A lone arginine sits among aspartates in a loop of the target, a MIP18 family-like domain-containing protein from Streptomyces. The binder, an antibody Fv, is modelled against this loop and the strand that follows it. Structures and binding outcomes alike are predictions, with no measurement behind them.

Target sequence: MSGVSEDQLAEALEGAVGEVLATLGLGILSRMTLSIEVIDRDGDLGLFTVAAPANMPVWDRIGLLRYALTELEANSVGHAVAARLRNEEDE

Starting Fv: VH: EVQLVQSGAEVKKPGSSVKVSCKASGGNIKLYYISWVRQAPGQGLEWMGVILLLYDITNYAQKFQGRVTITADESTSTAYMELSSLRSEDTAVYYCARRHVIPLLREGDYWGQGTLVTVSS VL: NFMLTQPHSVSESPGKTVTISCTRSSGSIGDSWVQWYQQRPGSAPTTVIYEDNKRPSGVPDRFSGSIDSSSNSASLTISGLKTEDEADYYCQSANSSTRIKVFGGGTKLTVL

Predicted complex (target, then binder):
Amino acid sequence: MSGVSEDQLAEALEGAVGEVLATLGLGILSRMTLSIEVIDRDGDLGLFTVAAPANMPVWDRIGLLRYALTELEANSVGHAVAARLRNEEDE
Amino acid sequence: EVQLVQSGAEVKKPGSSVKVSCKASGGNIKLYYISWVRQAPGQGLEWMGVILLLYDITNYAQKFQGRVTITADESTSTAYMELSSLRSEDTAVYYCARRHVIPLLREGDYWGQGTLVTVSS
Amino acid sequence: NFMLTQPHSVSESPGKTVTISCTRSSGSIGDSWVQWYQQRPGSAPTTVIYEDNKRPSGVPDRFSGSIDSSSNSASLTISGLKTEDEADYYCQSANSSTRIKVFGGGTKLTVL
Repeated sequence: MSGVSEDQLAEALEGAVGEVLATLGLGILSRMTLSIEVIDRDGDLGLFTVAAPANMPVWDRIGLLRYALTELEANSVGHAVAARLRNEEDE
Repeated sequence: EVQLVQSGAEVKKPGSSVKVSCKASGGNIKLYYISWVRQAPGQGLEWMGVILLLYDITNYAQKFQGRVTITADESTSTAYMELSSLRSEDTAVYYCARRHVIPLLREGDYWGQGTLVTVSS
Repeated sequence: NFMLTQPHSVSESPGKTVTISCTRSSGSIGDSWVQWYQQRPGSAPTTVIYEDNKRPSGVPDRFSGSIDSSSNSASLTISGLKTEDEADYYCQSANSSTRIKVFGGGTKLTVL
């Protein structure tokens, strides 16, 4: 029995996300990228990374990721520094 | 595609420690579970533990807890297994094996060639 | 905490089919994946089946894996036996809660 291909997973998720956007009246899916963590049957962590449309150019994918990472890192550094300073008093 | 090459055979005295290396080529080591498995002469396979650098995870079999330390260095693409307080019953071939963290890229475990560690007085 | 029990040895003639069993002592065989490894004398193990029934690239399709919930066991089936299939075979599973891996005791396959 063959496993699910990256393209099959991407196509299935693209369809599901597009349907949700349409149902909620939010627009037509243009591009997406997903980072998904699962716990597998052995209890081990597994990662899926998905981009759609299939064959999206790598530079477009990088652009989406860079925007998300930039916003997240700016906010997380501030919160992490504050949390570390408070935790130092607890030892 | 990712190949594992282990360090050479070692002869150790009881009470000492051994550190076996496992160099991965052809991929990013932080994306692999690296397991250590040993096989005493004429015996079966015995799982020792695992590391995943991406999440800073280690897990050890209870039998080896306190004696084994598994580490990895992303910059050299090398995993290490150190076993301390060696006894003669630790004489075995030590294997590393890898499995991808991304399920769609898995094809089971791929094994290194093994490292014989002999513990004798 | 469980054990995986394999027969110590099996034998069969070239061209025939052999099945190697792997029985789980407690908990369900279906709770986690089963892997199968082949080890020829003097060599490192190699994966012949992963995730119950999947074959790595390069493993012939005459190797197959299956799970039987009623006997709480996994099986490795090798059809069209060849002399190069003579090896030790190990099953392996996991405790999905602790992520501790467990090997079966191994089975020596002789091809006569």

Numbering is sequential along each chain. Binder residues are marked heavy or light, and all others belong to the target.

At the start, light Asp52 pairs with that arginine, Arg41, while light Trp33 lies against the loop. Heavy Arg99, heavy Arg106 and light Lys101 supply salt bridges to Asp40 and Asp44, and CDR-H3 runs along the strand at Leu47 and Phe48.

## Trial 1: heavy 104

Mutating heavy leucine 104 to phenylalanine is computed to be favorable. The CDR-H3 leucine touches Glu6 and Phe48, while the ring also reaches Ser5 and Leu9, probably filling the space between helix and strand more fully. This variant becomes the current lead.

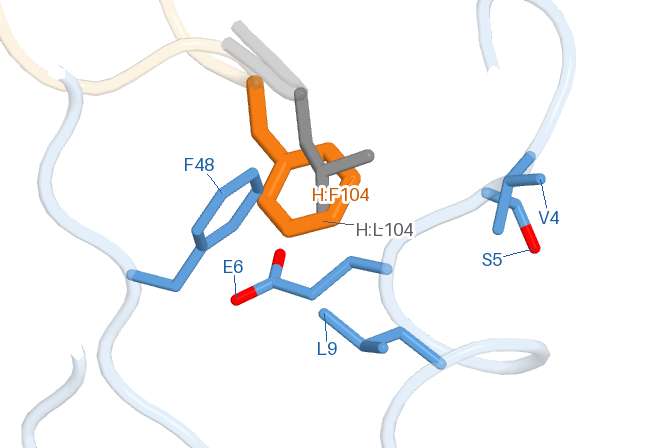
Heavy leucine 104 (gray) to phenylalanine (orange), with target Ser5, Glu6, Leu9 and Phe48 (blue). Each close-up shows one of several predicted models, with close polar atoms joined by dashes; the discussion ignores those that don't recur across predictions.

## Trial 2: heavy 55, light 32 and 96

Together, heavy tyrosine 55 to histidine, light serine 32 to tyrosine and light serine 96 to tryptophan are computed to be unfavorable. The histidine keeps the hydrogen bond to Glu37, but the new tryptophan trades Asp42 for Ile39 and Gly43. Light Tyr32 and light Trp33 lose backbone hydrogen bonds to Arg41 and Asp42, suggesting that added bulk unseats the loop.

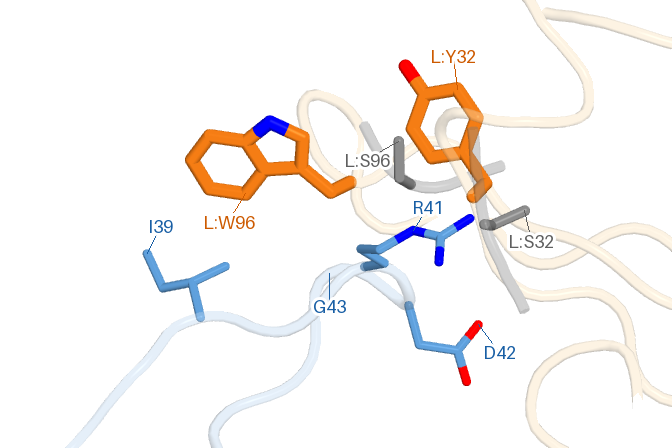
Light serine 96 to tryptophan and light serine 32 to tyrosine, with target Ile39, Arg41, Asp42 and Gly43.

## Trial 3: light 95

Light asparagine 95 to methionine is computed to be neutral. Either residue only grazes Asp42 from CDR-L3, so the more hydrophobic side chain seems to have little to work with. The current lead stays.

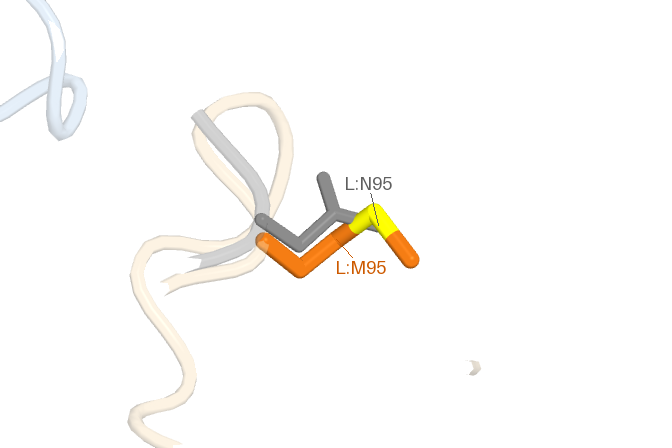
Light asparagine 95 to methionine, with no target residue near enough to draw.

## Trial 4: light 94

Changing light alanine 94 to lysine makes no appreciable computed difference. The lysine still meets Asp42 and adds a salt bridge to Asp44, but light Lys101 loses its own bridge there. One charge apparently just replaces another, and the alanine is retained.

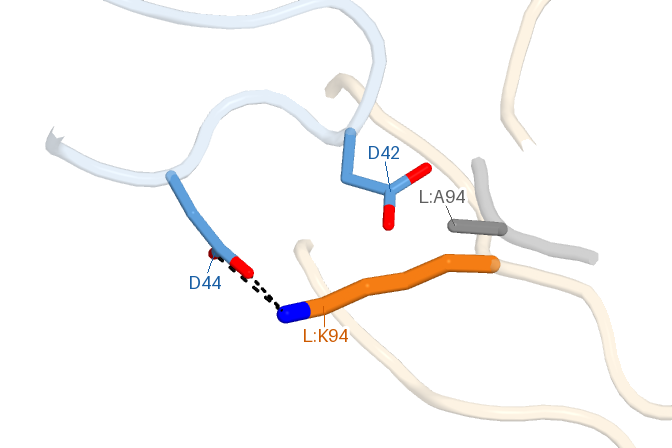
Light alanine 94 to lysine, beside target Asp42 and Asp44.

## Trial 5: heavy 106

Heavy arginine 106 to lysine is computed to be neutral and is not kept. The arginine forms a salt bridge with Asp40 and a hydrogen bond to the Leu45 backbone, whereas lysine scarcely reaches Asp40. The contacts do not explain why these losses cost so little.

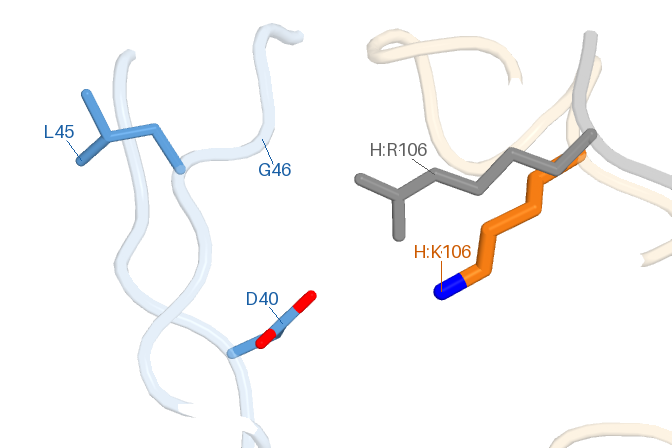
Heavy arginine 106 to lysine, near target Asp40, Leu45 and Gly46.

## Trial 6: heavy 102 and 104, light 31

The combination of heavy isoleucine 102 to aspartate, heavy phenylalanine 104 to arginine and light aspartate 31 to leucine is computed to be favorable. Heavy Asp102 rests on Phe48, where isoleucine only brushed Leu47. Heavy Arg104 gives up Ser5, Glu6 and Leu9, but keeps Phe48 and hydrogen-bonds to the Thr49 backbone. Light 31 remains marginal to Arg41. All three enter the current lead, with their shares of the gain unresolved.

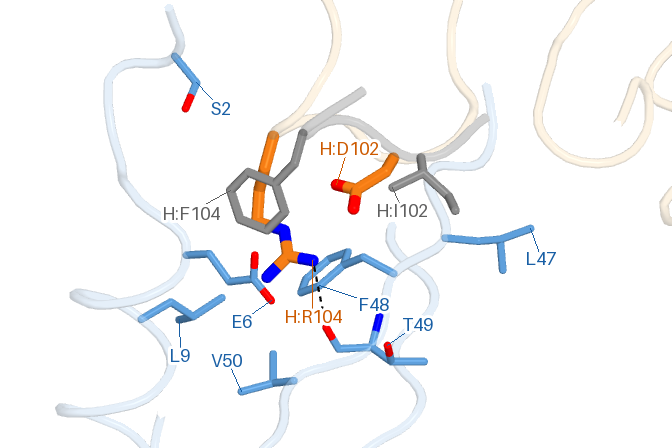
Heavy phenylalanine 104 to arginine and heavy isoleucine 102 to aspartate, with target Glu6, Leu9, Leu47, Phe48 and Thr49.

## Trial 7: heavy 33

With heavy tyrosine 33 to phenylalanine, the computed outcome is essentially unchanged. Removing this CDR-H1 hydroxyl exchanges a hydrogen bond to the Leu45 backbone for packing against that residue, which may compensate. Tyrosine stays.

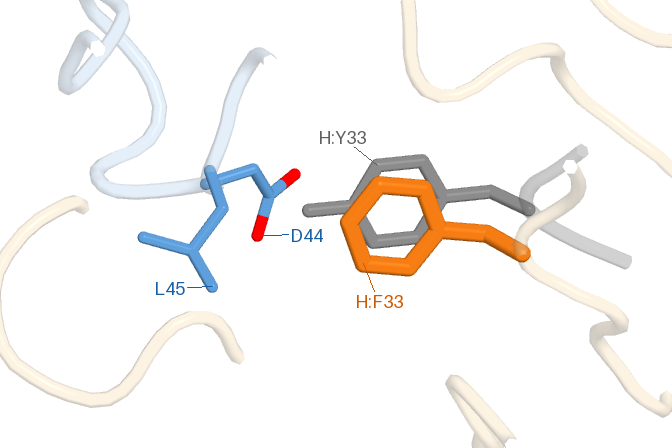
Heavy tyrosine 33 to phenylalanine, beside target Asp44 and Leu45.

## Trial 8: heavy 55

Heavy tyrosine 55 to phenylalanine is computed to be neutral. The CDR-H2 ring loses its hydrogen bond to Glu37 but still covers Leu45 and Leu47, so the hydroxyl appears dispensable. The mutation is not carried forward.

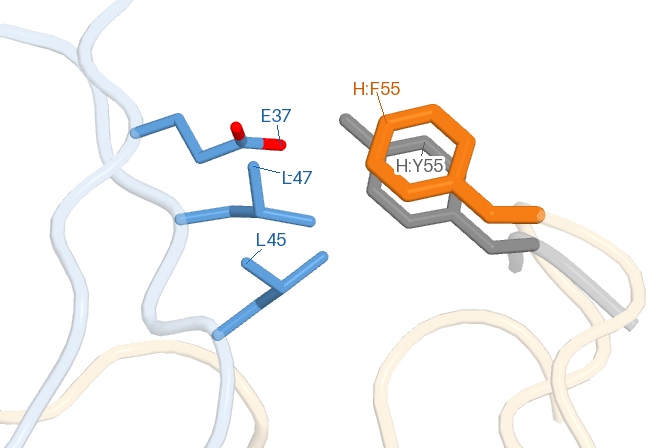
Heavy tyrosine 55 to phenylalanine, with target Glu37, Leu45 and Leu47.

## Trial 9: heavy 102, light 96 and 101

Heavy aspartate 102 to isoleucine, light serine 96 to asparagine and light lysine 101 to asparagine are jointly computed to be strongly unfavorable. The original residues contact Phe48, Asp42 and Asp44, respectively. The variant cannot be placed reliably on the target, so its contacts are unknown. Losing the lysine's salt bridge is a plausible contributor, though it is not isolated.

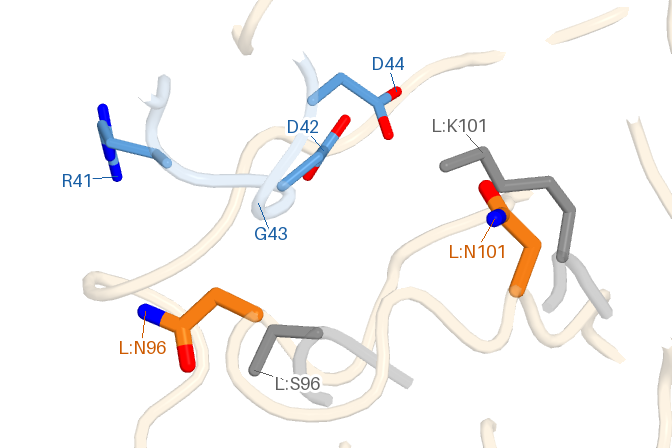
Light serine 96 to asparagine and light lysine 101 to asparagine, with target Arg41 through Asp44.

## Trial 10: heavy 33, light 31 and 96

Combining heavy tyrosine 33 to arginine, light leucine 31 to phenylalanine and light serine 96 to leucine is computed to be unfavorable. Heavy Arg33 swaps the Leu45 backbone bond for a salt bridge to Asp44, while heavy Arg99 leaves Asp40 and Asp44 for Asp42. The two light positions keep similar contacts, so competition between arginines may be responsible.

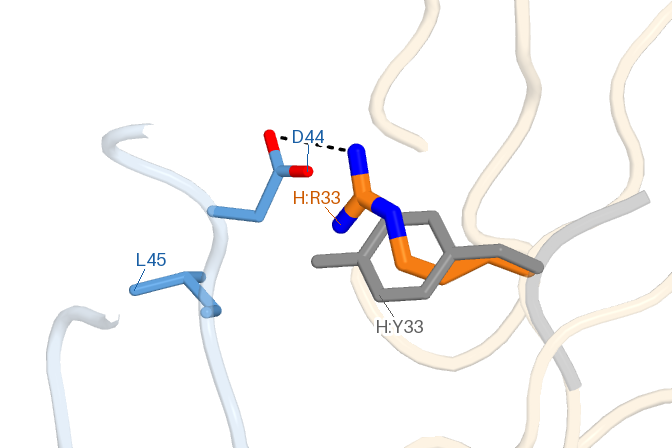
Heavy tyrosine 33 to arginine, beside target Asp44 and Leu45.

## Trial 11: heavy 104

On its own, heavy arginine 104 to phenylalanine is computed to be favorable and joins the current lead. The ring forfeits the Thr49 bond but regains Ser5, Glu6 and Leu9 alongside Phe48, although heavy Asp102 now lies near the like-charged Glu6. This suggests that trial 6 gained despite its arginine.

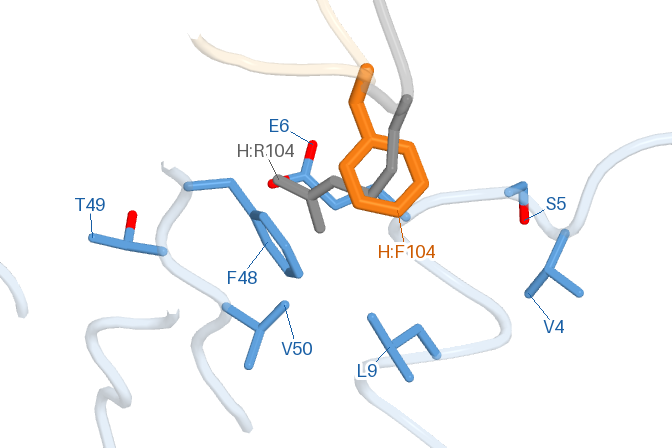
Heavy arginine 104 to phenylalanine, with target Ser5, Glu6, Leu9, Phe48 and Thr49.

## Trial 12: heavy 55

In this background, heavy tyrosine 55 to phenylalanine is again computed to be neutral. Both rings lie on Leu45 and Leu47, and neither bonds to Glu37, consistent with a mainly hydrophobic role. The current lead keeps tyrosine.

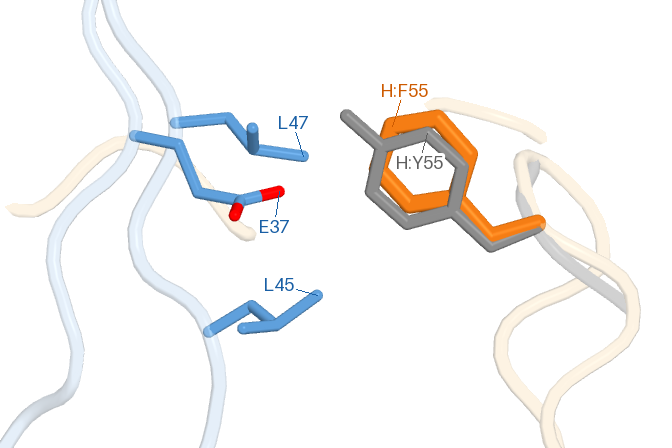
Heavy tyrosine 55 to phenylalanine, near target Glu37, Leu45 and Leu47.

## Trial 13: light 30

No real change is computed for light glycine 30 to threonine. This CDR-L1 position bonds to Arg41 through its backbone, which either residue can supply. Light Ser32 regains contact with Asp42 without evident benefit, and glycine stays.

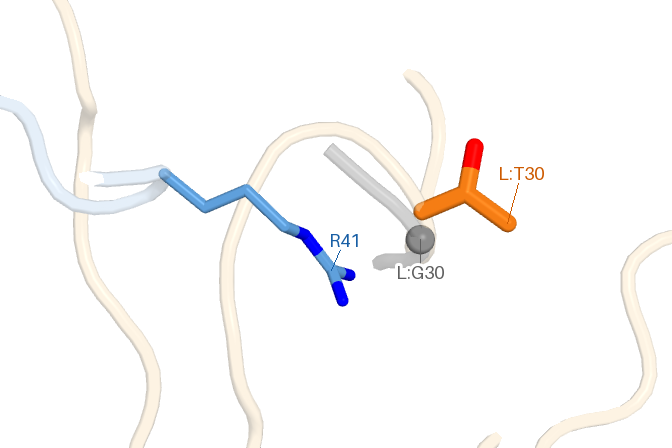
Light glycine 30 to threonine, beside target Arg41.

## Trial 14: heavy 101, 102 and 103

As a set, heavy valine 101 to isoleucine, heavy aspartate 102 to tyrosine and heavy proline 103 to lysine are computed to be unfavorable. Backbone pairing with Leu47 persists, the isoleucine adds Leu45, and the lysine keeps Gly46 and Phe48. However, the tyrosine leaves Phe48 for Leu47 and Thr49, CDR-H2 loses Leu47, and heavy Arg99 loses Asp40. Larger side chains and the missing rigid proline may reshape CDR-H3.

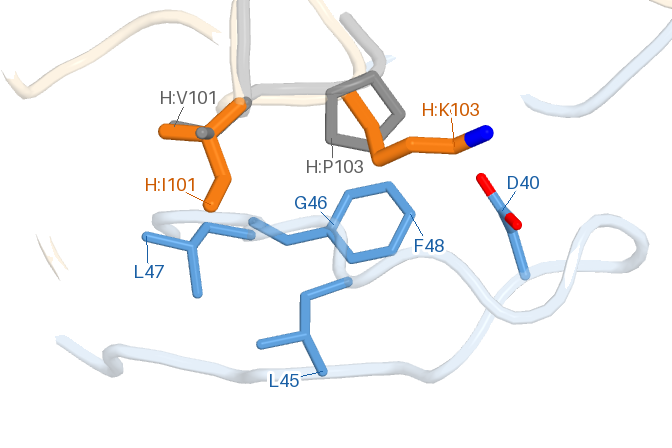
Heavy proline 103 to lysine and heavy valine 101 to isoleucine, with target Asp40 and Leu45 through Phe48.

## Trial 15: heavy 57 and 102, light 31

Together, heavy isoleucine 57 to glutamine, heavy aspartate 102 to asparagine and light leucine 31 to aspartate are computed to be favorable, and all are kept. Heavy Asn102 loses a backbone bond to Leu47 but stays on Phe48 without placing a negative charge beside Glu6. Heavy 57 and light 31 still only skim Leu45 and Arg41. Relief of repulsion is therefore a reasonable explanation, though no variant isolates it.

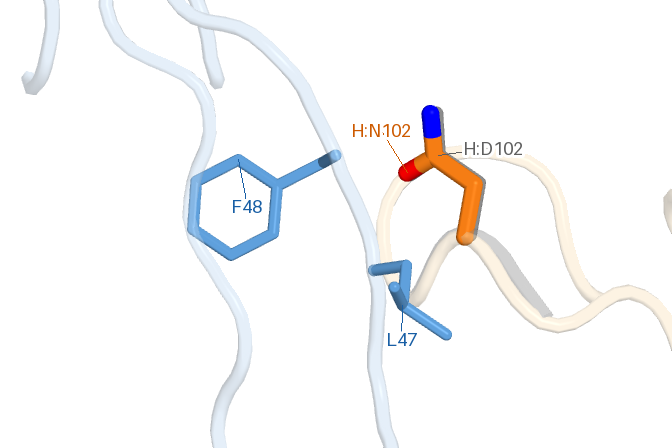
Heavy aspartate 102 to asparagine, with the old binder overlaid on the new pose, beside target Leu47 and Phe48.

## The resulting design

The trial 15 variant is the best overall, computed to be far more favorable than the start, with a moderately confident interface. It differs from the start at heavy Gln57, heavy Asn102 and heavy Phe104.

Final Fv: VH: EVQLVQSGAEVKKPGSSVKVSCKASGGNIKLYYISWVRQAPGQGLEWMGVILLLYDQTNYAQKFQGRVTITADESTSTAYMELSSLRSEDTAVYYCARRHVNPFLREGDYWGQGTLVTVSS VL: NFMLTQPHSVSESPGKTVTISCTRSSGSIGDSWVQWYQQRPGSAPTTVIYEDNKRPSGVPDRFSGSIDSSSNSASLTISGLKTEDEADYYCQSANSSTRIKVFGGGTKLTVL

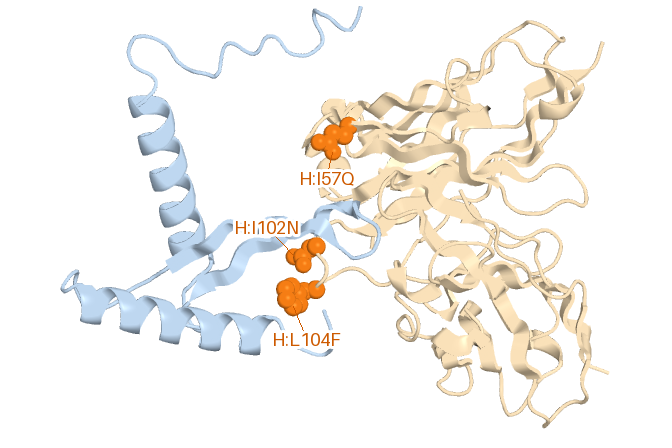
The whole final complex, with the target pale blue, the binder pale orange and side chains that differ from the start as orange spheres.

The predictions favor phenylalanine over leucine or arginine at heavy 104, spanning Leu9 and Phe48. Along the strand, they favor heavy Val101 pairing with the Leu47 backbone, heavy Pro103 against Phe48, and probably a small, uncharged polar residue at heavy 102. Tyrosine and phenylalanine serve about equally at heavy 33 and 55.

At the loop, the favored designs keep positive charges at heavy 99 and light 101 facing Asp40 and Asp44, light Asp52 facing Arg41, and light Trp33 lying across them. Extra positive charge near Asp44 tends to displace existing bridges. Bulky residues at light 32 and 96, enlarging heavy 101 to 103, and removing light Lys101 all look best avoided, though each warning rests on mutations made in groups.